Scientist: The starting design is an antibody Fv against MinC, a septum site-determining protein from Enterobacterales.

Target: MRNLKPKLKKMGLPILTEGKEKAPRPAPAPQAPAQNTTPVTKTRLIDTPVRSGQRIYAPQCDLIVTSHVSAGAELIADGNIHVYGMMRGRALAGASGDRETQIFCTNLMAELVSIAGEYWLSDQIPAEFYGKAARLQLVENALTVQPLN

Starting design: VH: EVQLQESGPSLVKPSQTLSLTCSVTGDSDSDERWSWIRKFPGNKLEYMGYISRSGSTAYHPSLKSRISITRDTSKNQHYLQLSSVTTEDTATYYCANDLKGYWGEGTLVTVSA VL: DIVLTQSPATLSVTPGDSVSLSCRASQSVFSLLHWYQQKSHESPRLLIKYAWFPESGIPSRFSGSGSGTDFTLSINSVETEDFGMYFCQQALRSPYTFGGGTKLEIK

Numbering each chain sequentially, how does it sit?

Colleague: Mostly on its light chain. Light-chain Lys49, Tyr50, Trp52 and Phe53 gather around target Arg55 and Tyr57, while CDR-L1 meets target Glu74, Leu92, Leu112 and Leu121. Heavy-chain Leu99 rests against target Ser96. However plausible, all these structures and binding effects are computed, not measured.

Scientist: Light-chain F30M+L32Y changes CDR-L1, where Phe30 touches target Leu112 and Leu121, and Leu32 touches target Leu92. Quick sanity check: gain, loss, or wash?

Colleague: A large predicted loss. No reliable pose emerges. Perhaps the leucine patch fits the original shapes better, but neither substitution is isolated.

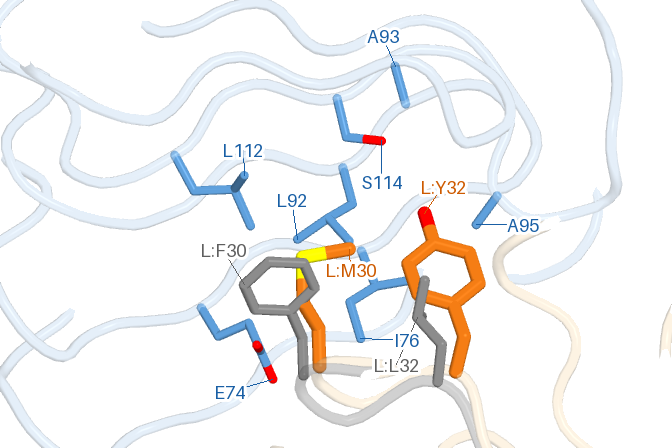
Light-chain F30M+L32Y overlaid on the earlier pose near target Leu92 and Leu112, with old side chains gray, new ones orange and target residues blue. The close-ups each come from a single predicted structure, whose polar contacts are dashed; only those that persist from model to model count as bonds in the text.

Scientist: Light-chain Arg93 in CDR-L3 grazes target Gly117 and Tyr119. Does the R93K mutant hold on more tightly?

Colleague: Seemingly not; its predicted grip stays similar. Lysine keeps the charge and brushes only target Gly117, suggesting a peripheral role. The starting design stays.

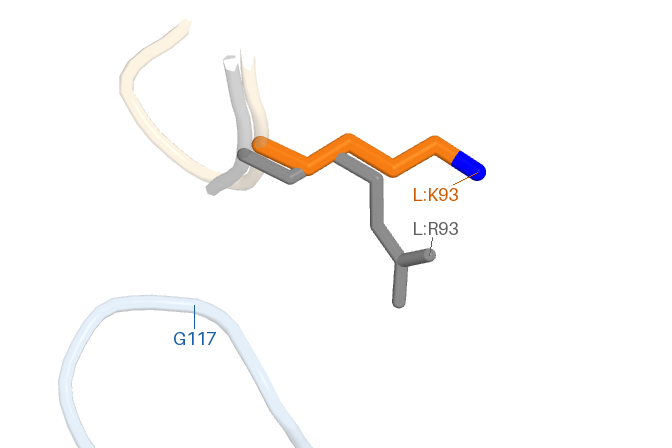
Light-chain R93K beside target Gly117.

Scientist: Heavy-chain L99F + light-chain F53Y changes the CDR-H3 contact with target Ser96 and a CDR-L2 contact with target Arg55 and Tyr57. Is binding enhanced?

Colleague: Yes, in the prediction, making this the running best. Heavy-chain Phe99 skims target Ala95, and light-chain Tyr53 lies against target Tyr57. The pose shifts, and light-chain Ser31 and the Gly66 backbone gain hydrogen bonds to target Arg55. Those may explain the gain, though either substitution could be responsible.

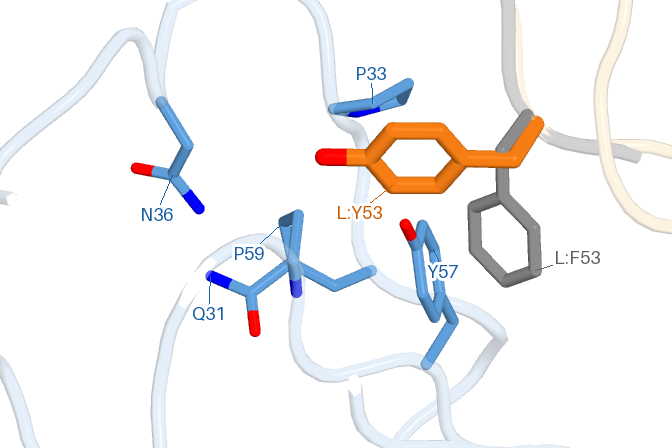
Light-chain F53Y near target Tyr57 and Pro59.

Scientist: Light-chain Ser94 in CDR-L3 has no lasting contact. Rate S94R as positive, negative, or null for affinity.

Colleague: Positive, the prediction says, and it is carried forward. In a different pose, the arginine forms a salt bridge with target Glu118, probably reaching a charge that serine cannot.

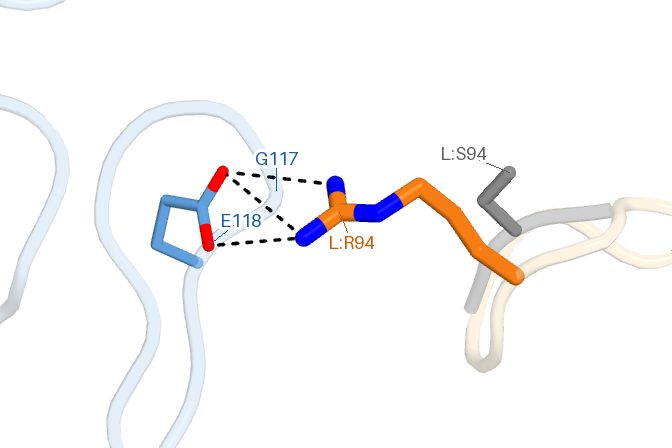
Light-chain S94R near target Gly117 and Glu118.

Scientist: Heavy-chain Arg33 in CDR-H1 lacks a steady partner, while light-chain Arg93 now hydrogen-bonds to target Tyr119. Heavy-chain R33E + light-chain R93K: gain, loss, or wash?

Colleague: A predicted gain, and both are kept. The pose changes, with heavy-chain Glu33 forming a salt bridge to target Arg99 despite lying near target Glu118. Light-chain Lys93 only grazes target Tyr119. The charge reversal is the likelier cause, since R93K alone is neutral, albeit in the starting design.

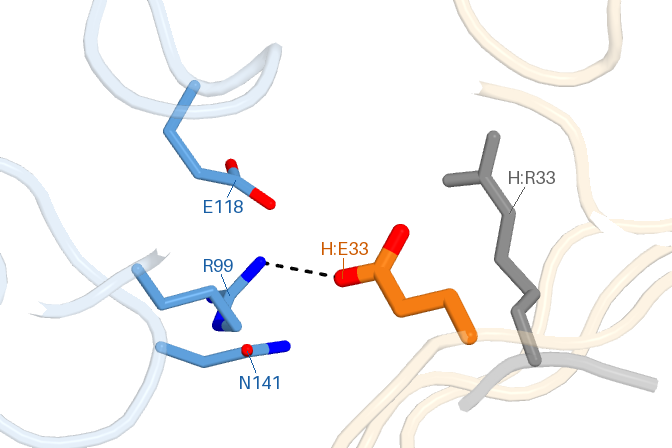
Heavy-chain R33E near target Arg99, Glu118 and Asn141.

Scientist: Heavy-chain Asp31 in CDR-H1 brushes target Arg99. Light-chain Tyr50 in CDR-L2 covers target Ile76, Leu92 and Ala95, hydrogen-bonding to that alanine's backbone. Does heavy-chain D31E + light-chain Y50N hold more tightly?

Colleague: Seemingly not; its modelled grip loosens sharply. In a different pose, the glutamate finds no stable contact and the asparagine retains only target Ile76. Losing tyrosine's broad ring and far-reaching hydroxyl is a plausible cause, though not isolated.

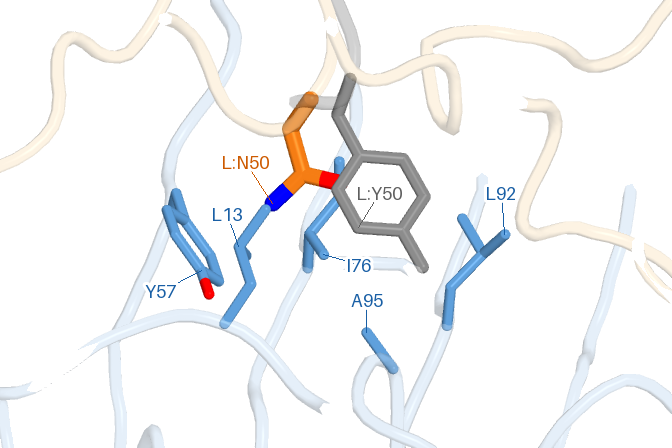
Light-chain Y50N near target Ile76, Leu92 and Ala95.

Scientist: Light-chain Trp52 in CDR-L2 leans on target Arg55. Is binding enhanced by W52F?

Colleague: No, predicted binding is essentially unaltered. Phenylalanine meets the same arginine, so a smaller ring apparently suffices. The running best keeps tryptophan.

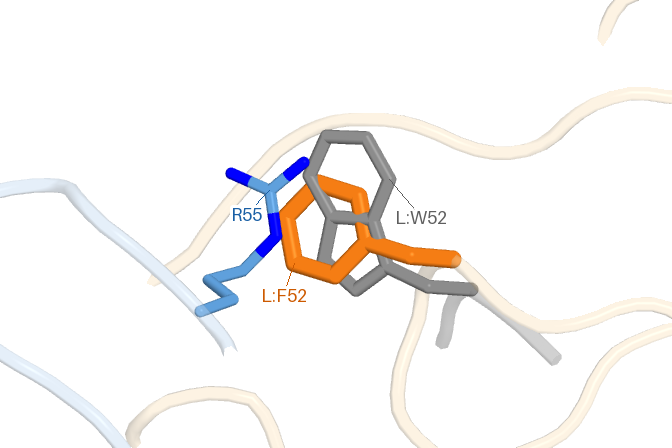
Light-chain W52F beside target Arg55.

Scientist: Light-chain Tyr53 sits against target Tyr57. How would you rate Y53W for affinity?

Colleague: Strongly negative, by prediction. There is no dependable pose to inspect, but the double ring may be too bulky here.

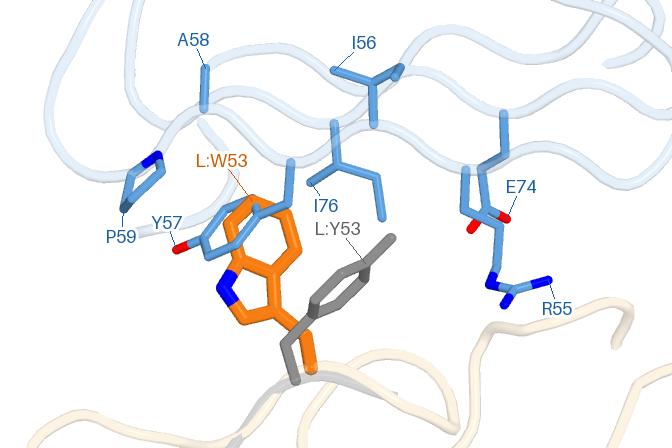
Light-chain Y53W overlaid on the earlier pose near target Arg55 and Tyr57.

Scientist: Heavy-chain A58G + light-chain L32A trims a CDR-H2 residue with no steady contact and the leucine touching target Leu92. Gain, loss, or wash?

Colleague: A predicted loss. Neither new residue engages the target. Light-chain Lys93 settles against target Tyr119, but heavy-chain Ser52 loses a hydrogen bond to target Asn141, and heavy-chain Arg53 its packing against target Arg99. Lost hydrophobic contact or a more flexible CDR-H2 could be responsible.

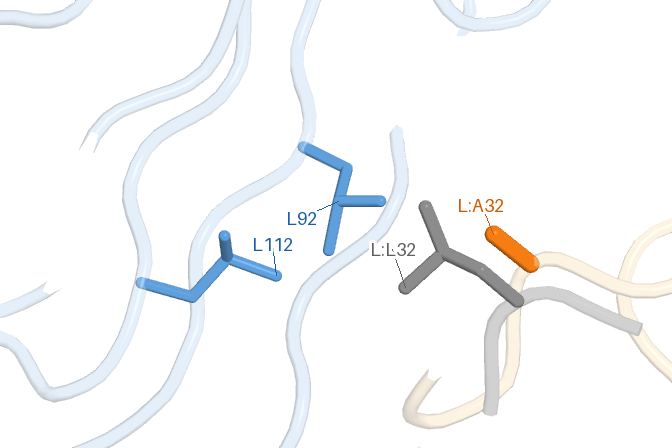
Light-chain L32A near target Leu92 and Leu112.

Scientist: Heavy-chain Arg53 in CDR-H2 lies against target Arg99 despite their like charges, and light-chain Leu92 in CDR-L3 touches target Tyr119. Does heavy-chain R53S + light-chain L92Q hold more tightly?

Colleague: Seemingly not; its predicted grip is far weaker, with no trustworthy pose. Lost packing at either site may outweigh any relief from repulsion.

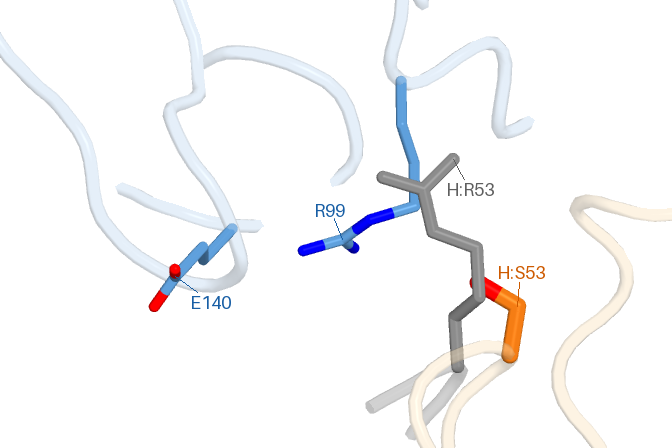
Heavy-chain R53S overlaid on the earlier pose near target Arg99 and Glu140.

Scientist: Heavy-chain R53S + light-chain Y53F alters the partners of target Arg99 and Tyr57. Is binding enhanced?

Colleague: No, predicted binding is greatly diminished. The serine hardly reaches target Arg99, though the phenylalanine still meets target Tyr57. Light-chain Lys49 loses its hold on that tyrosine, and heavy-chain Phe99 leaves target Gly117. The missing arginine, hydroxyl or both may help set the pose.

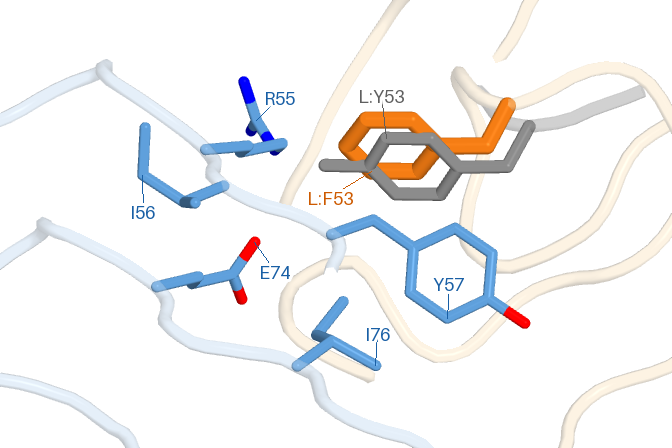
Light-chain Y53F near target Arg55 and Tyr57.

Scientist: Heavy-chain Glu32 in CDR-H1 makes no consistent contact. Is E32G positive, negative, or null?

Colleague: Most likely null for predicted affinity. Glycine makes none either, so the side chain seems dispensable. The running best stands.

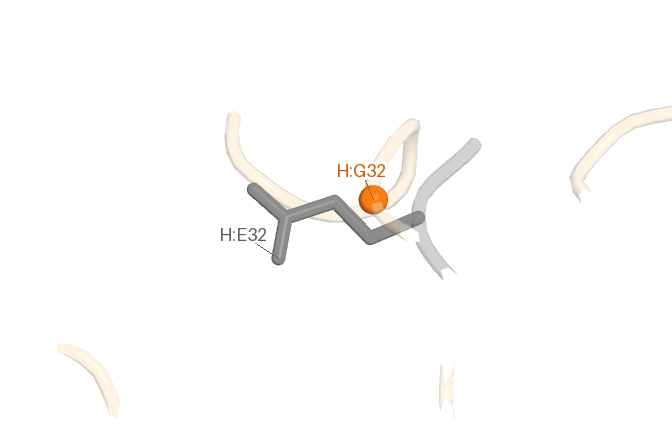
Heavy-chain E32G, with no target residue close enough to draw.

Scientist: Light-chain W52H+Y53F changes the rings on target Arg55 and Tyr57. Quick check: gain, loss, or wash?

Colleague: A large predicted loss, without a reliable pose. Histidine may offer too little nonpolar surface, but Y53F appears in another much poorer mutant, so the hydroxyl could matter too.

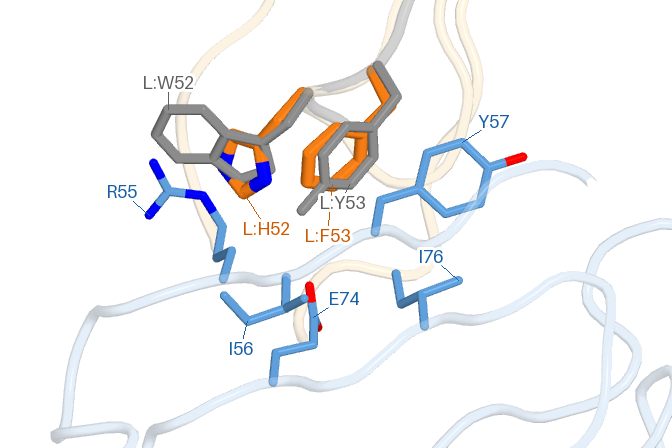
Light-chain W52H+Y53F overlaid on the earlier pose near target Arg55 and Tyr57.

Scientist: Heavy-chain D31S+E32G+D98L removes three acids. Asp31 grazes target Arg99, while Glu32 and CDR-H3's Asp98 lack steady contacts. Does this mutant hold more tightly?

Colleague: Seemingly yes, as modelled, and it becomes the running best. The serine and glycine brush target Gly97, and the leucine has no stable partner. Light-chain Ser31 regains its hydrogen bond to target Arg55, and light-chain Tyr50 and Trp52 settle against target Tyr57. Heavy-chain Ser52 loses its bond to target Asn141, and heavy-chain Arg53 its packing against target Arg99, while heavy-chain Glu33 moves clear of target Glu118. The benefit may come from this reseating. E32G alone is neutral, and the other two cannot be separated.

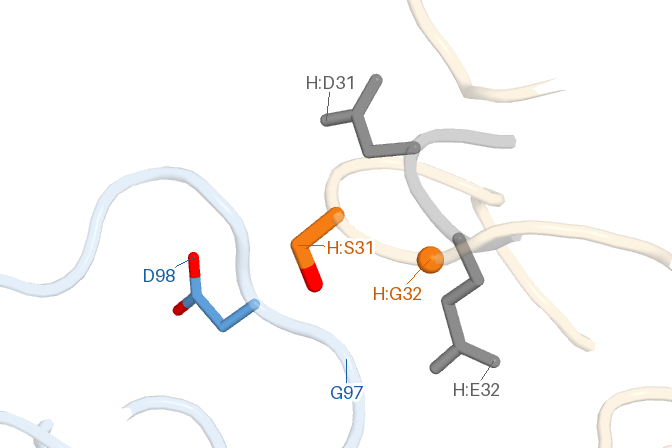
Heavy-chain D31S+E32G near target Gly97 and Asp98.

Scientist: Heavy-chain Phe99 now covers target Ser96, Gly97, Ala116 and Gly117, and light-chain Phe30 covers target Arg90, Leu112 and Leu121. Rate heavy-chain F99N + light-chain F30I for affinity.

Colleague: Negative, the prediction suggests. Asparagine keeps only target Ser96 and Gly97, and isoleucine only target Arg90. The rings appear to span surfaces that smaller side chains cannot, though their separate contributions are unknown.

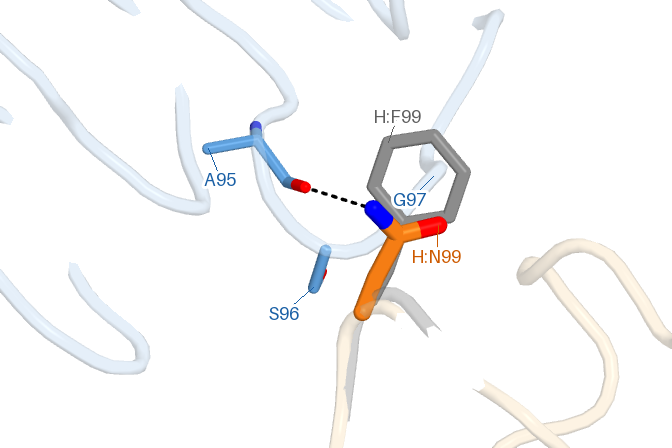
Heavy-chain F99N near target Ala95, Ser96 and Gly97.

Scientist: Which design is best overall?

Colleague: The one carrying heavy-chain D31S+E32G+R33E+D98L+L99F and light-chain F53Y+R93K+S94R. It is predicted to be far better than the start, with a confidently modelled interface.

Final design: VH: EVQLQESGPSLVKPSQTLSLTCSVTGDSDSSGEWSWIRKFPGNKLEYMGYISRSGSTAYHPSLKSRISITRDTSKNQHYLQLSSVTTEDTATYYCANLFKGYWGEGTLVTVSA VL: DIVLTQSPATLSVTPGDSVSLSCRASQSVFSLLHWYQQKSHESPRLLIKYAWYPESGIPSRFSGSGSGTDFTLSINSVETEDFGMYFCQQALKRPYTFGGGTKLEIK

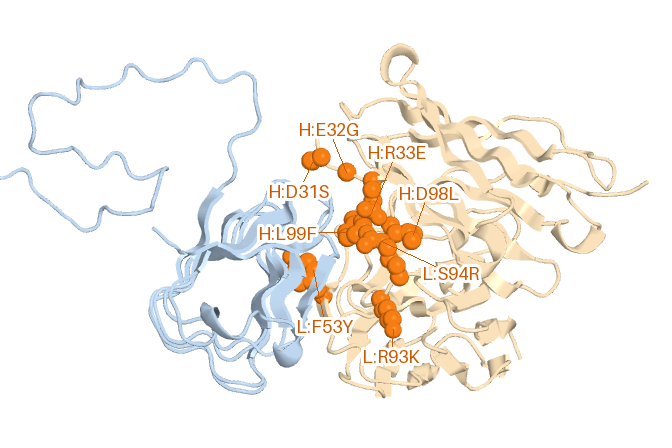
The whole final complex, with the target pale blue, the binder pale orange and side chains that differ from the start as orange spheres.

Scientist: So what does this target want from a binder?

Colleague: The predictions favor aromatic rings at light-chain 50, 52 and 53, around target Arg55, Tyr57 and Ile76: tyrosine at 50 and 53, and tryptophan or phenylalanine at 52. Light-chain Ser31 and Lys49 add hydrogen bonds. They also favor sizeable hydrophobic side chains: light-chain Phe30 and Leu32 on the target's leucine patch, light-chain Leu92 on target Tyr119, and heavy-chain Phe99 across the target loops bearing Gly97 and Gly117.

Charges fare well when paired, as in light-chain Arg94 with target Glu118, heavy-chain Glu33 with target Arg99, and heavy-chain Arg53 with target Glu100. Shedding the unpaired heavy-chain acids at 31, 32 and 98 is favored as a group. The predictions argue against tryptophan at light-chain 53 and, mostly on the evidence of paired substitutions, against making the main packing residues much smaller or more polar.